Mutations in an antibody Fv modelled against a UbiC transcription regulator-associated domain

The target was the UbiC transcription regulator-associated domain-containing protein of Planotetraspora silvatica, possibly a single domain of it.

Target sequence: MQRENVFWADDDPVQRVTTYIPWTIAKGTGLLKDEVPHQYGIHGVFEDKGHTMKHIREEISARMPRAEETQHLRLPPGVPVIDVWHTSVDQDGQPYEVTRFVMRADMTGLLYDVPVE

Starting heavy (HC) and light (LC) chains, each numbered sequentially: VH: DVQLQESGPSLVKPSQTLSLTCSVTGDSISDDEWSWIRKFPGNRLEYMGYVFDEETEEYNPSLKSRISITRDTSKNQYYLDLNSVTTEDTATYYCANYFLEYWGQGTLVTVSA VL: DIVLTQSPATLSVTPGNSVSLSCRASQSVHIALHWYQQKSHESPRLLIKFAYFRDSGIPSRFSGSGSGTDFTLSINSVETEDFGMYFCQQFDDSPRTFGGGTKLEIK

This is the structural model for those sequences.
Amino acid sequence: MQRENVFWADDDPVQRVTTYIPWTIAKGTGLLKDEVPHQYGIHGVFEDKGHTMKHIREEISARMPRAEETQHLRLPPGVPVIDVWHTSVDQDGQPYEVTRFVMRADMTGLLYDVPVE
Amino acid sequence: DVQLQESGPSLVKPSQTLSLTCSVTGDSISDDEWSWIRKFPGNRLEYMGYVFDEETEEYNPSLKSRISITRDTSKNQYYLDLNSVTTEDTATYYCANYFLEYWGQGTLVTVSA
Amino acid sequence: DIVLTQSPATLSVTPGNSVSLSCRASQSVHIALHWYQQKSHESPRLLIKFAYFRDSGIPSRFSGSGSGTDFTLSINSVETEDFGMYFCQQFDDSPRTFGGGTKLEIK
């Protein structure tokens, strides 16, 4: 199953988000519709199915946009995208959700505050 | 447990429409996108497309003028229609969910005069 | 379309030995790559999701690695039930495409 959303900063689309969810998790949920309650969010749906996020993996790359991404994100010529693949891993070490973020590089950035031991 | 079963004719003549049904048991088809895939002689697999509802479907561009994938949630079935077939459409046809986690057994369709 | 090139086309192995199967993409597919097994007279079976993650019920002797353009399916200590066809499949860009397959056969 996949779920796609476009996010806006004012009148500008700034990122496209696609979430890929195994059918065994998605079945019997509202995840296939944009009607998932905001108070639960997509995270709350996974918690109701017994998946608590304990670990994430992100692959981050920069590339020139595809034609449909240029259209959907209203990208000016020469503006690259930041392409992030996020994997959510639960308490048992099982991946339960993968999210792809395609972001306008001219309007977005990534900030990480990572504790060290 | 989810099971998928393809049904339809095993022999179709050139220029006709190939029509297949996928019957899904064990859960509702409303919760996923549903795919058709075919395997040609020589082990080449081709993804044909998927359906979610009448507003959300995607077809392989190589088939776009000939293919239709539809569903009937009341019967828990979805369908493949492939128009104007030729002998090159001879293949084993599979139904599957979006991520191709669950597959039917496959049905061989031969297109010949 | 994104072309997936699998090599070798045929791989002969004695049970108990380990093998690696290659899938190379014509452009980056990031981690949007699945591996499938298809035995004779059976439907394809999902083995590895998103390049790395074994599907439920898949034995630990199967593992996946790689990202971008070069991917590997590894089978440690091949068993007799492992013989058959192996396909990679990408879903990074439309249309989704499959590799040509690797036949794993007994030596």

All structures and changes in binding reported here were predicted by computation, not measured.

In the first step, HC S30T+D31E seemed not to matter for predicted binding. HC T30, like the serine, only grazed target L32. In CDR-H1, the longer HC E31 kept the aspartate's contact with target K27 and its hydrogen bond to the G28 backbone, and also reached W23. Elsewhere, LC Y52 lost its hydrogen bond to target R57. The starting design remained the baseline.

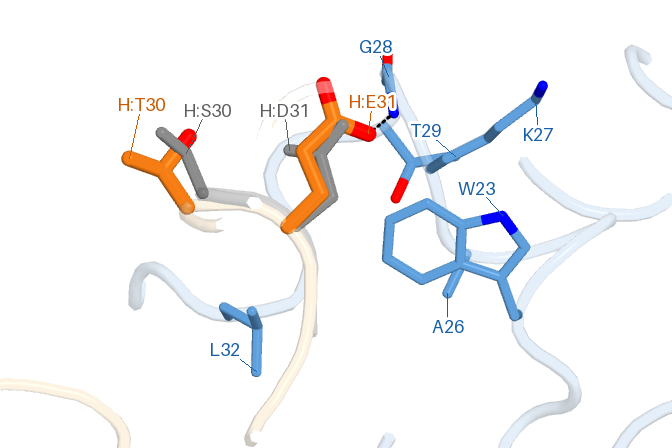
HC S30T+D31E near target W23, K27, G28 and L32, with old side chains in gray, new ones in orange and target residues in blue. In every panel, a dashed line is a polar contact in that particular model; the description keeps to bonds found in a majority of the models.

The next step, HC D31E+F99L, greatly strengthened the predicted interaction and became the baseline. HC E31 behaved as before. In CDR-H3, the smaller HC L99 kept the phenylalanine's contact with target Y20 but not with I21. HC E101 gained packing on target P22, and HC D1 formed a hydrogen bond to W23 and a salt bridge with K27. Leucine may have let the surrounding loops settle better, although neither mutation was tested alone.

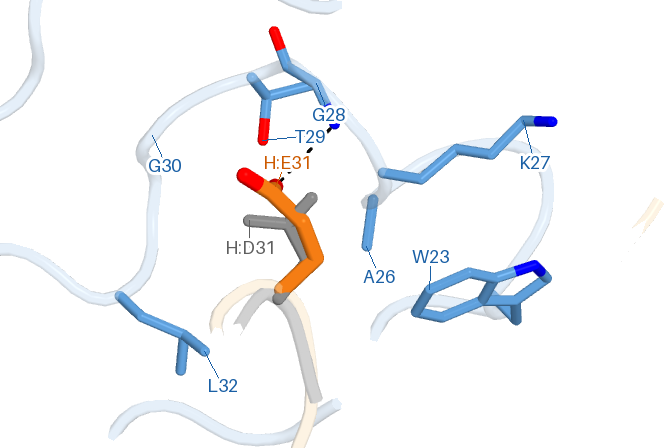
HC D31E near target W23, K27, G28 and G30.

Under HC S28Y+Y102W, predicted affinity moved downward, and the pair was dropped. HC Y28 lost the serine's marginal contact with target W23, while HC W102 lay against W23 as the tyrosine had. LC S67 gained a hydrogen bond to target E59, but HC D1 let go of W23 and K27. The larger rings thus found no new partners.

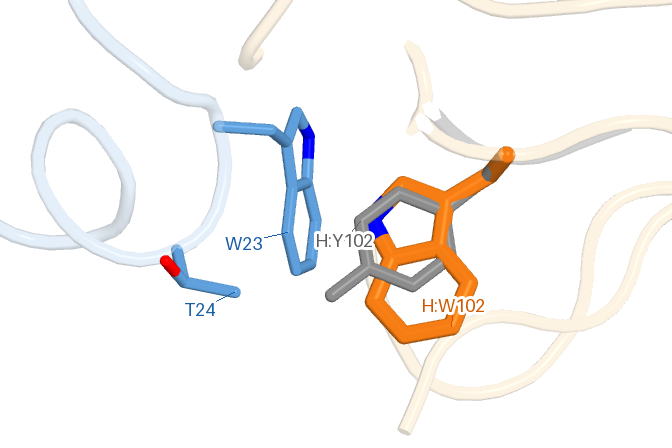
HC Y102W beside target W23 and T24.

The HC E101D+LC D93N variant was predicted to lose affinity and was not kept. HC E101 had packed on target P22 and W23 and hydrogen-bonded to the W23 backbone, whereas aspartate, one methylene shorter, made no lasting contact. In CDR-L3, the neutral LC N93 still touched target R66 but could not form the salt bridge. The HC D1 contacts also disappeared. Reach at one site and charge at the other may both have mattered.

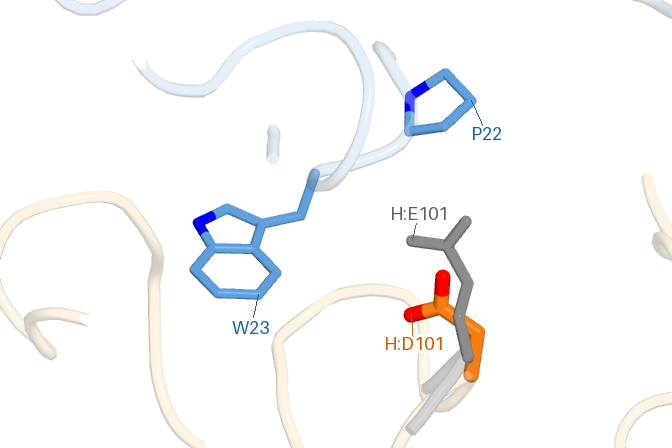
HC E101D beside target P22 and W23.

HC D32E+T56D+LC F53Y probably made a better binder, according to the prediction, and became the baseline. HC E32 retained the aspartate's contacts with target M1 and W23, and LC Y53 covered T87, V89 and P95 as the phenylalanine had. In CDR-H2, HC D56 formed a salt bridge with target K33, where threonine had made no steady contact. HC E33 gained a salt bridge with target R3, and HC E31 gained hydrogen bonds involving R3 and G30. The HC D1 contacts were lost here too, so they appeared dispensable. A closer match between acidic loops and basic target residues plausibly explained the gain, which could not be assigned to one mutation.

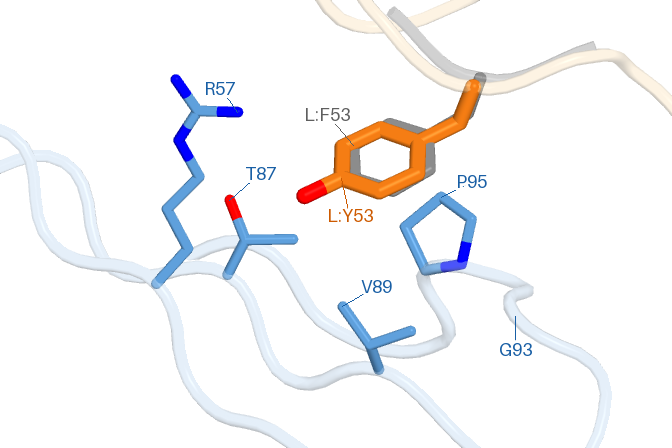
LC F53Y near target T87, V89 and P95.

HC D27N+L99Y+LC Y52F left the Fv a much weaker binder in the model, and the baseline stood. HC N27 still lay on target W23 but lost the aspartate's hydrogen bond to it and the salt bridge with K27. LC F52, lacking a hydroxyl, touched target R57 without hydrogen-bonding to it. HC Y99 added contact with target M1 to that with Y20, while HC E31 lost its hydrogen bonds. The added packing apparently did not make up for the polar losses.

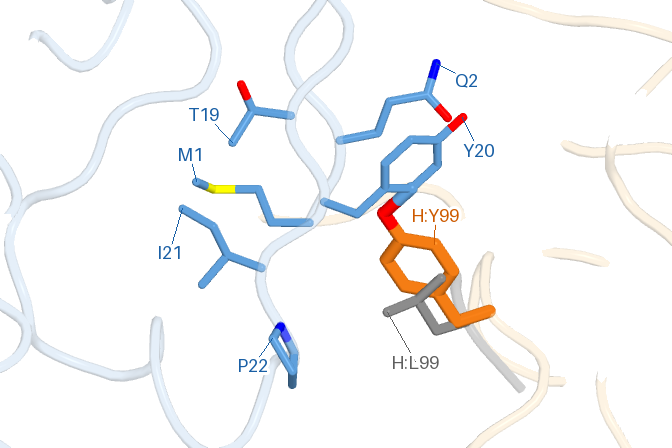
HC L99Y near target M1, Y20 and I21.

HC D27P+E32P+LC D92G seemed to hurt predicted binding and was discarded. HC P27 gave up target K27 and scarcely reached W23. HC P32 packed on target M1 and K33 but lost the hydrogen bond to the M1 backbone, and HC E31 again lost its hydrogen bonds, perhaps because the prolines reshaped CDR-H1. LC G92 kept a backbone hydrogen bond to target R100, but the aspartate's salt bridges with R66 and R100 were gone.

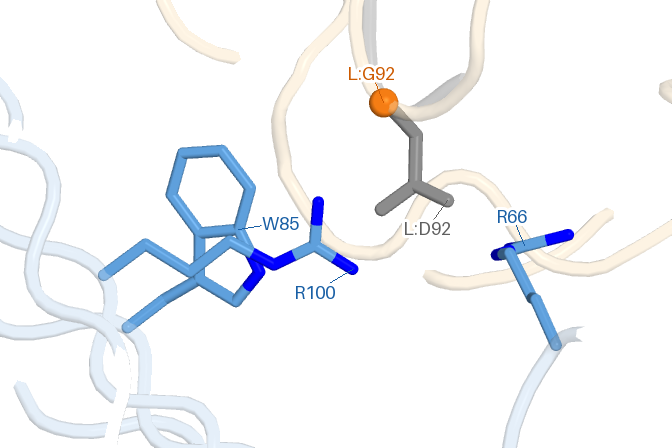
LC D92G near target R66, W85 and R100.

The main finding for HC E33W+LC Q27N+Y53R was that it greatly weakened the predicted interaction, so it was set aside. HC W33 packed on target M1, Q2 and K33, but lost the glutamate's salt bridges with R3 and K33 and its hydrogen bond to the Q2 backbone. LC N27 lost a marginal contact with target R66. In CDR-L2, LC R53 kept only target P95, probably because a flexible, charged side chain covered T87 and V89 less well than a flat ring.

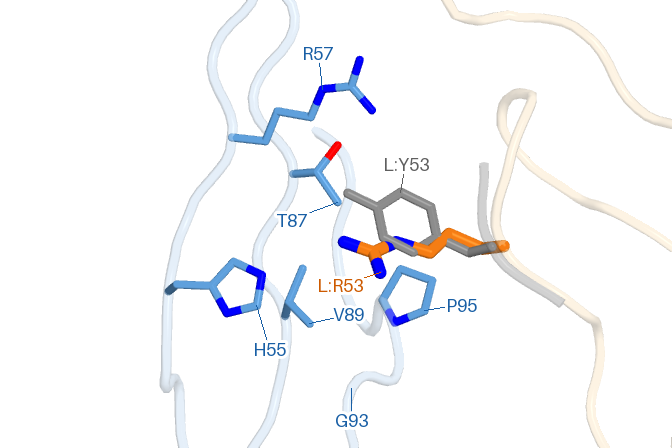
LC Y53R near target R57, T87, V89 and P95.

Under HC S28D+D56S+LC I31F, modelled affinity fell, and the baseline was retained. In CDR-L1, LC F31 extended the isoleucine's contact with target W85 to E59, T87 and V98. HC D28, like serine, only brushed target W23. HC S56 lost hold of target K33, and HC E33 lost its salt bridges with R3 and K33. These losses may have outweighed any benefit from the larger ring.

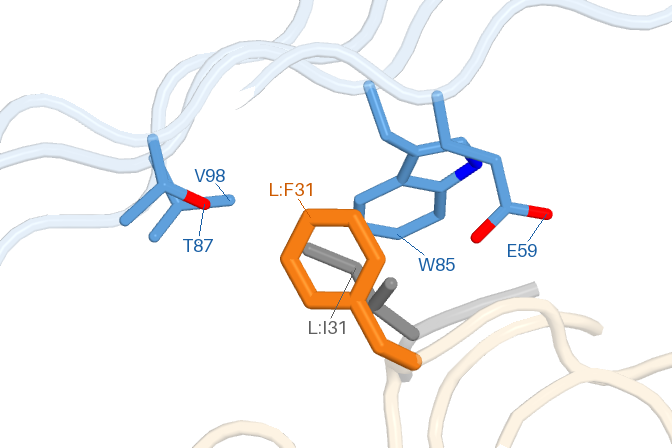
LC I31F near target E59, W85, T87 and V98.

The HC N97H+LC A32R+F50Y variant was predicted to lose much of its affinity and was rejected. It could not be placed reliably on the target, so its contacts were unknown. In the baseline, HC N97 had skimmed target W23, LC A32 had sat against W85, and LC F50 against Y20 and V98. An arginine in the space of an alanine may have crowded this largely nonpolar patch.

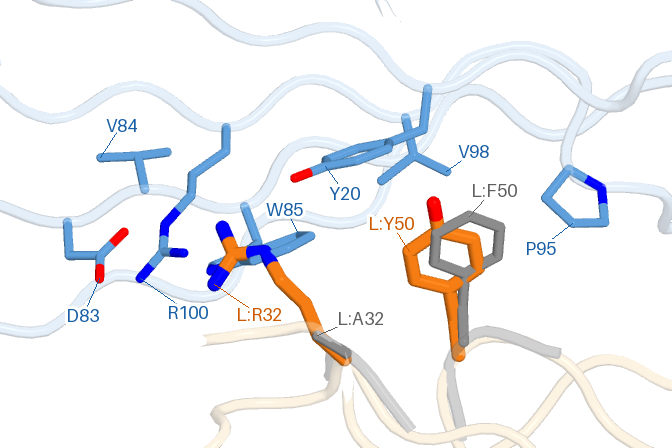
LC A32R+F50Y laid onto the earlier design's pose, near target Y20, W85, V98 and R100.

HC E101L+LC H30W+R54Y probably made a far worse binder, with no dependable binding mode predicted, and was not adopted. Leucine could not supply the side-chain hydrogen bond from HC E101 to the target W23 backbone. Tryptophan was unlikely to reproduce the hydrogen bonds of LC H30 to target S61 and D83. LC R54 had bonded to target Q94 through its backbone, so the effect of that mutation was harder to infer.

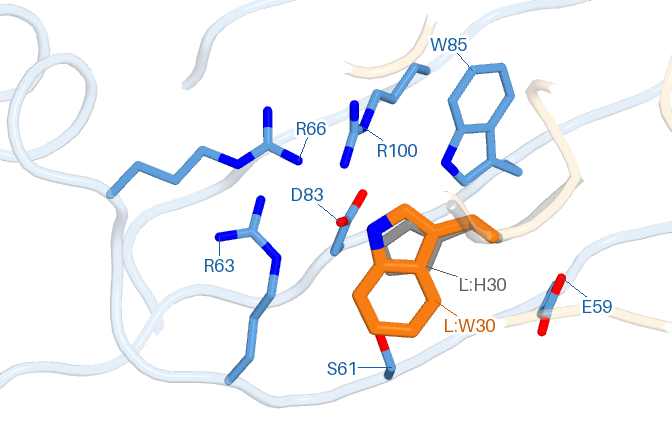
LC H30W near target S61, D83 and W85.

HC D27E+L99Y+LC D93N left the Fv a far weaker predicted binder, again without a trustworthy pose, and was dropped. HC E27 preserved the charge that had paired with target K27 but lengthened the side chain. HC Y99 put a large ring where leucine had met target Y20, and LC N93 removed a charge facing R66. Those two mutations had each appeared in an earlier unfavorable variant, though never alone.

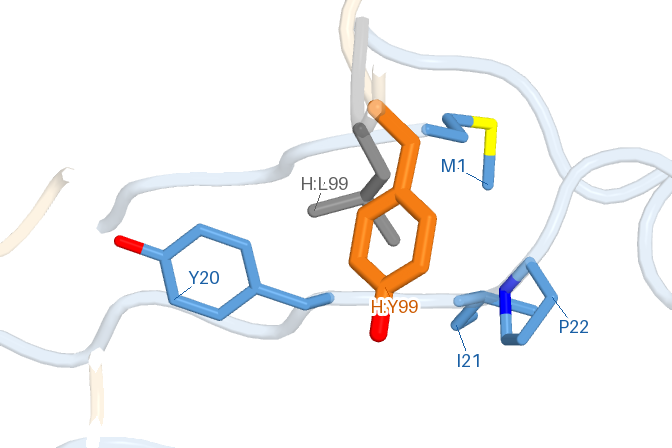
HC L99Y near target M1, Y20, I21 and P22.

HC S28D+LC I31L+D92A appeared to hurt predicted binding and was not carried forward. LC L31 packed on target W85 as isoleucine had, and HC D28 only grazed W23 and K33. LC A92, like glycine before it, kept the backbone hydrogen bond to target R100 but lost the salt bridges with R66 and R100. Removing the like charge near target D83 apparently did not compensate. HC E33 also lost its salt bridges, as it had in the other variant containing HC S28D.

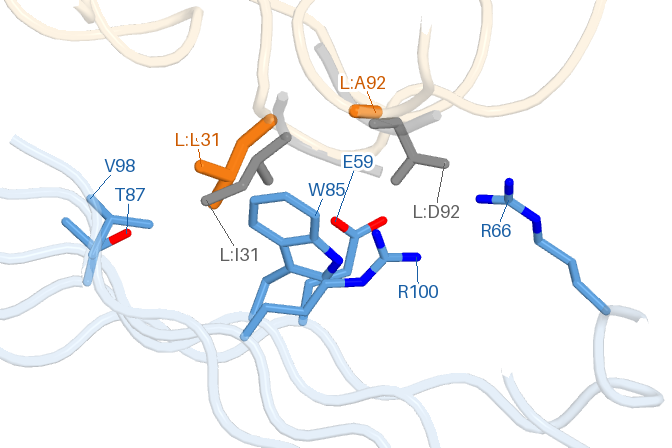
LC I31L+D92A near target R66, W85 and R100.

HC E31A+LC Y52G+Y53R sharply weakened the modelled interaction, leaving the baseline in place. HC A31 touched target W23 and L32 and made a backbone hydrogen bond with K33, but lost the bonds to R3, G28 and G30. LC G52 lost the tyrosine's packing and hydrogen bond at target R57, and LC R53 again retained only P95. Removing these neighboring rings probably left CDR-L2 with little grip on the target's strands.

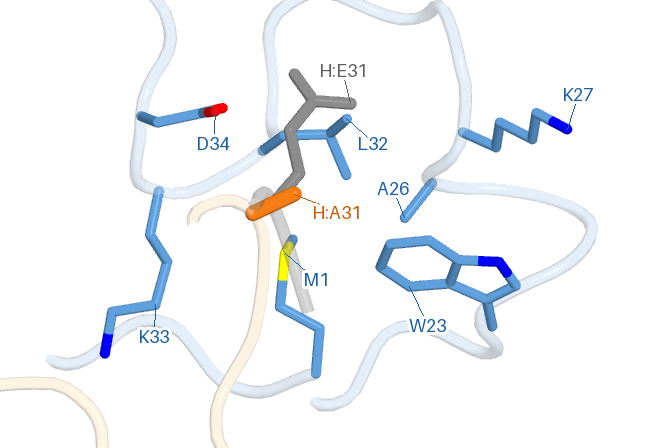
HC E31A near target W23, K27, L32 and K33.

Under HC E32R+E101I, predicted affinity dropped steeply, and the pair was discarded. HC R32 stayed on target W23 but lost M1, while HC I101 held neither P22 nor the W23 backbone. HC D27 also lost its salt bridge with target K27. Reversing a charge in the acidic CDR-H1 may have been poorly suited to the basic surface opposite.

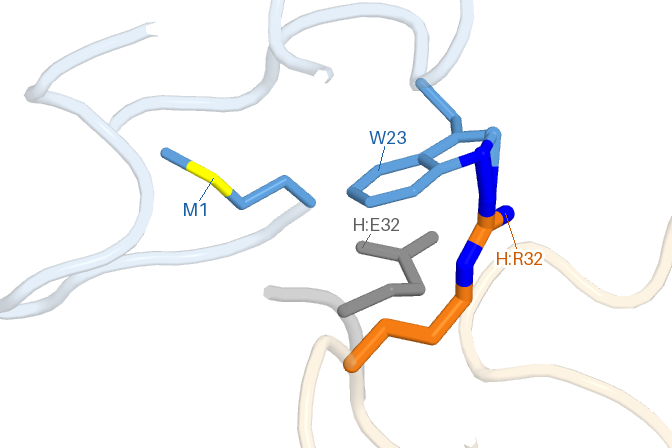
HC E32R beside target M1 and W23.

The HC E31Q+D56Q+LC A32H variant was expected to lose much of its affinity, gave no reliable pose and was rejected. The glutamines removed negative charge from the loops facing target R3 and K33, including the HC D56 salt bridge. Histidine, like arginine earlier, may have been too large for the place of LC A32 against target W85.

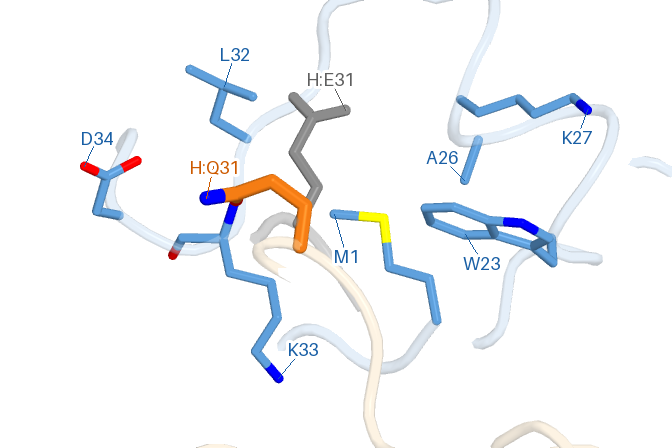
HC E31Q near target W23, K27, L32 and K33.

The best design overall came from the fifth step and carried HC D31E+D32E+T56D+F99L+LC F53Y. It was predicted to bind far better than the starting Fv, with a confidently modelled interface.

Final sequences: VH: DVQLQESGPSLVKPSQTLSLTCSVTGDSISEEEWSWIRKFPGNRLEYMGYVFDEEDEEYNPSLKSRISITRDTSKNQYYLDLNSVTTEDTATYYCANYLLEYWGQGTLVTVSA VL: DIVLTQSPATLSVTPGNSVSLSCRASQSVHIALHWYQQKSHESPRLLIKFAYYRDSGIPSRFSGSGSGTDFTLSINSVETEDFGMYFCQQFDDSPRTFGGGTKLEIK

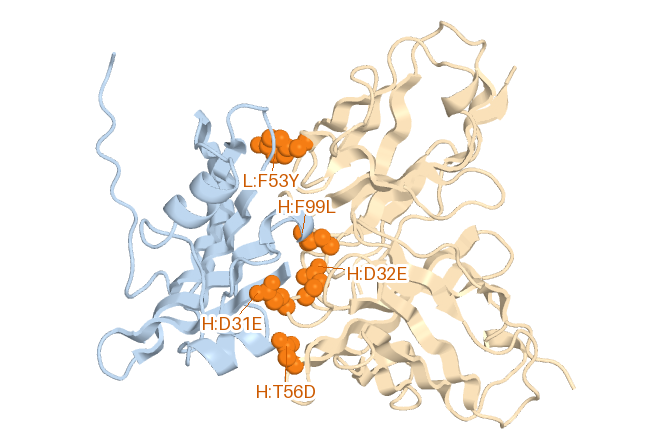
The whole final complex, with the target in pale blue, the binder in pale orange and side chains that differ from the start as orange spheres.

Taken together, and with the caveat that mutations were only tested in groups, the predictions favored acidic side chains facing the target's basic residues: HC D27 at K27, HC E33 at R3 and K33, HC D56 at K33, LC D92 at R66 and R100, and LC D93 at R66. They also favored glutamates at HC 31, 32 and 101, which hydrogen-bonded to the target backbone at G28 and G30, M1, and W23, respectively. Target W23 was further enclosed by HC V2, D27 and Y102.

At target Y20, the preferred arrangement was leucine at HC 99 alongside the rings of HC Y98, LC F50 and LC F91. Across the target's strands, it was tyrosine at LC 52 for R57, an aromatic ring at LC 53 for T87, V89 and P95, histidine at LC 30 for S61 and D83, and a small residue at LC 32 against W85. The predictions disfavored variants that neutralized or reversed the interface acids, shortened HC E101 or made it hydrophobic, put prolines in CDR-H1, or introduced tyrosine at HC 99, arginine at LC 53 or bulk at LC 32.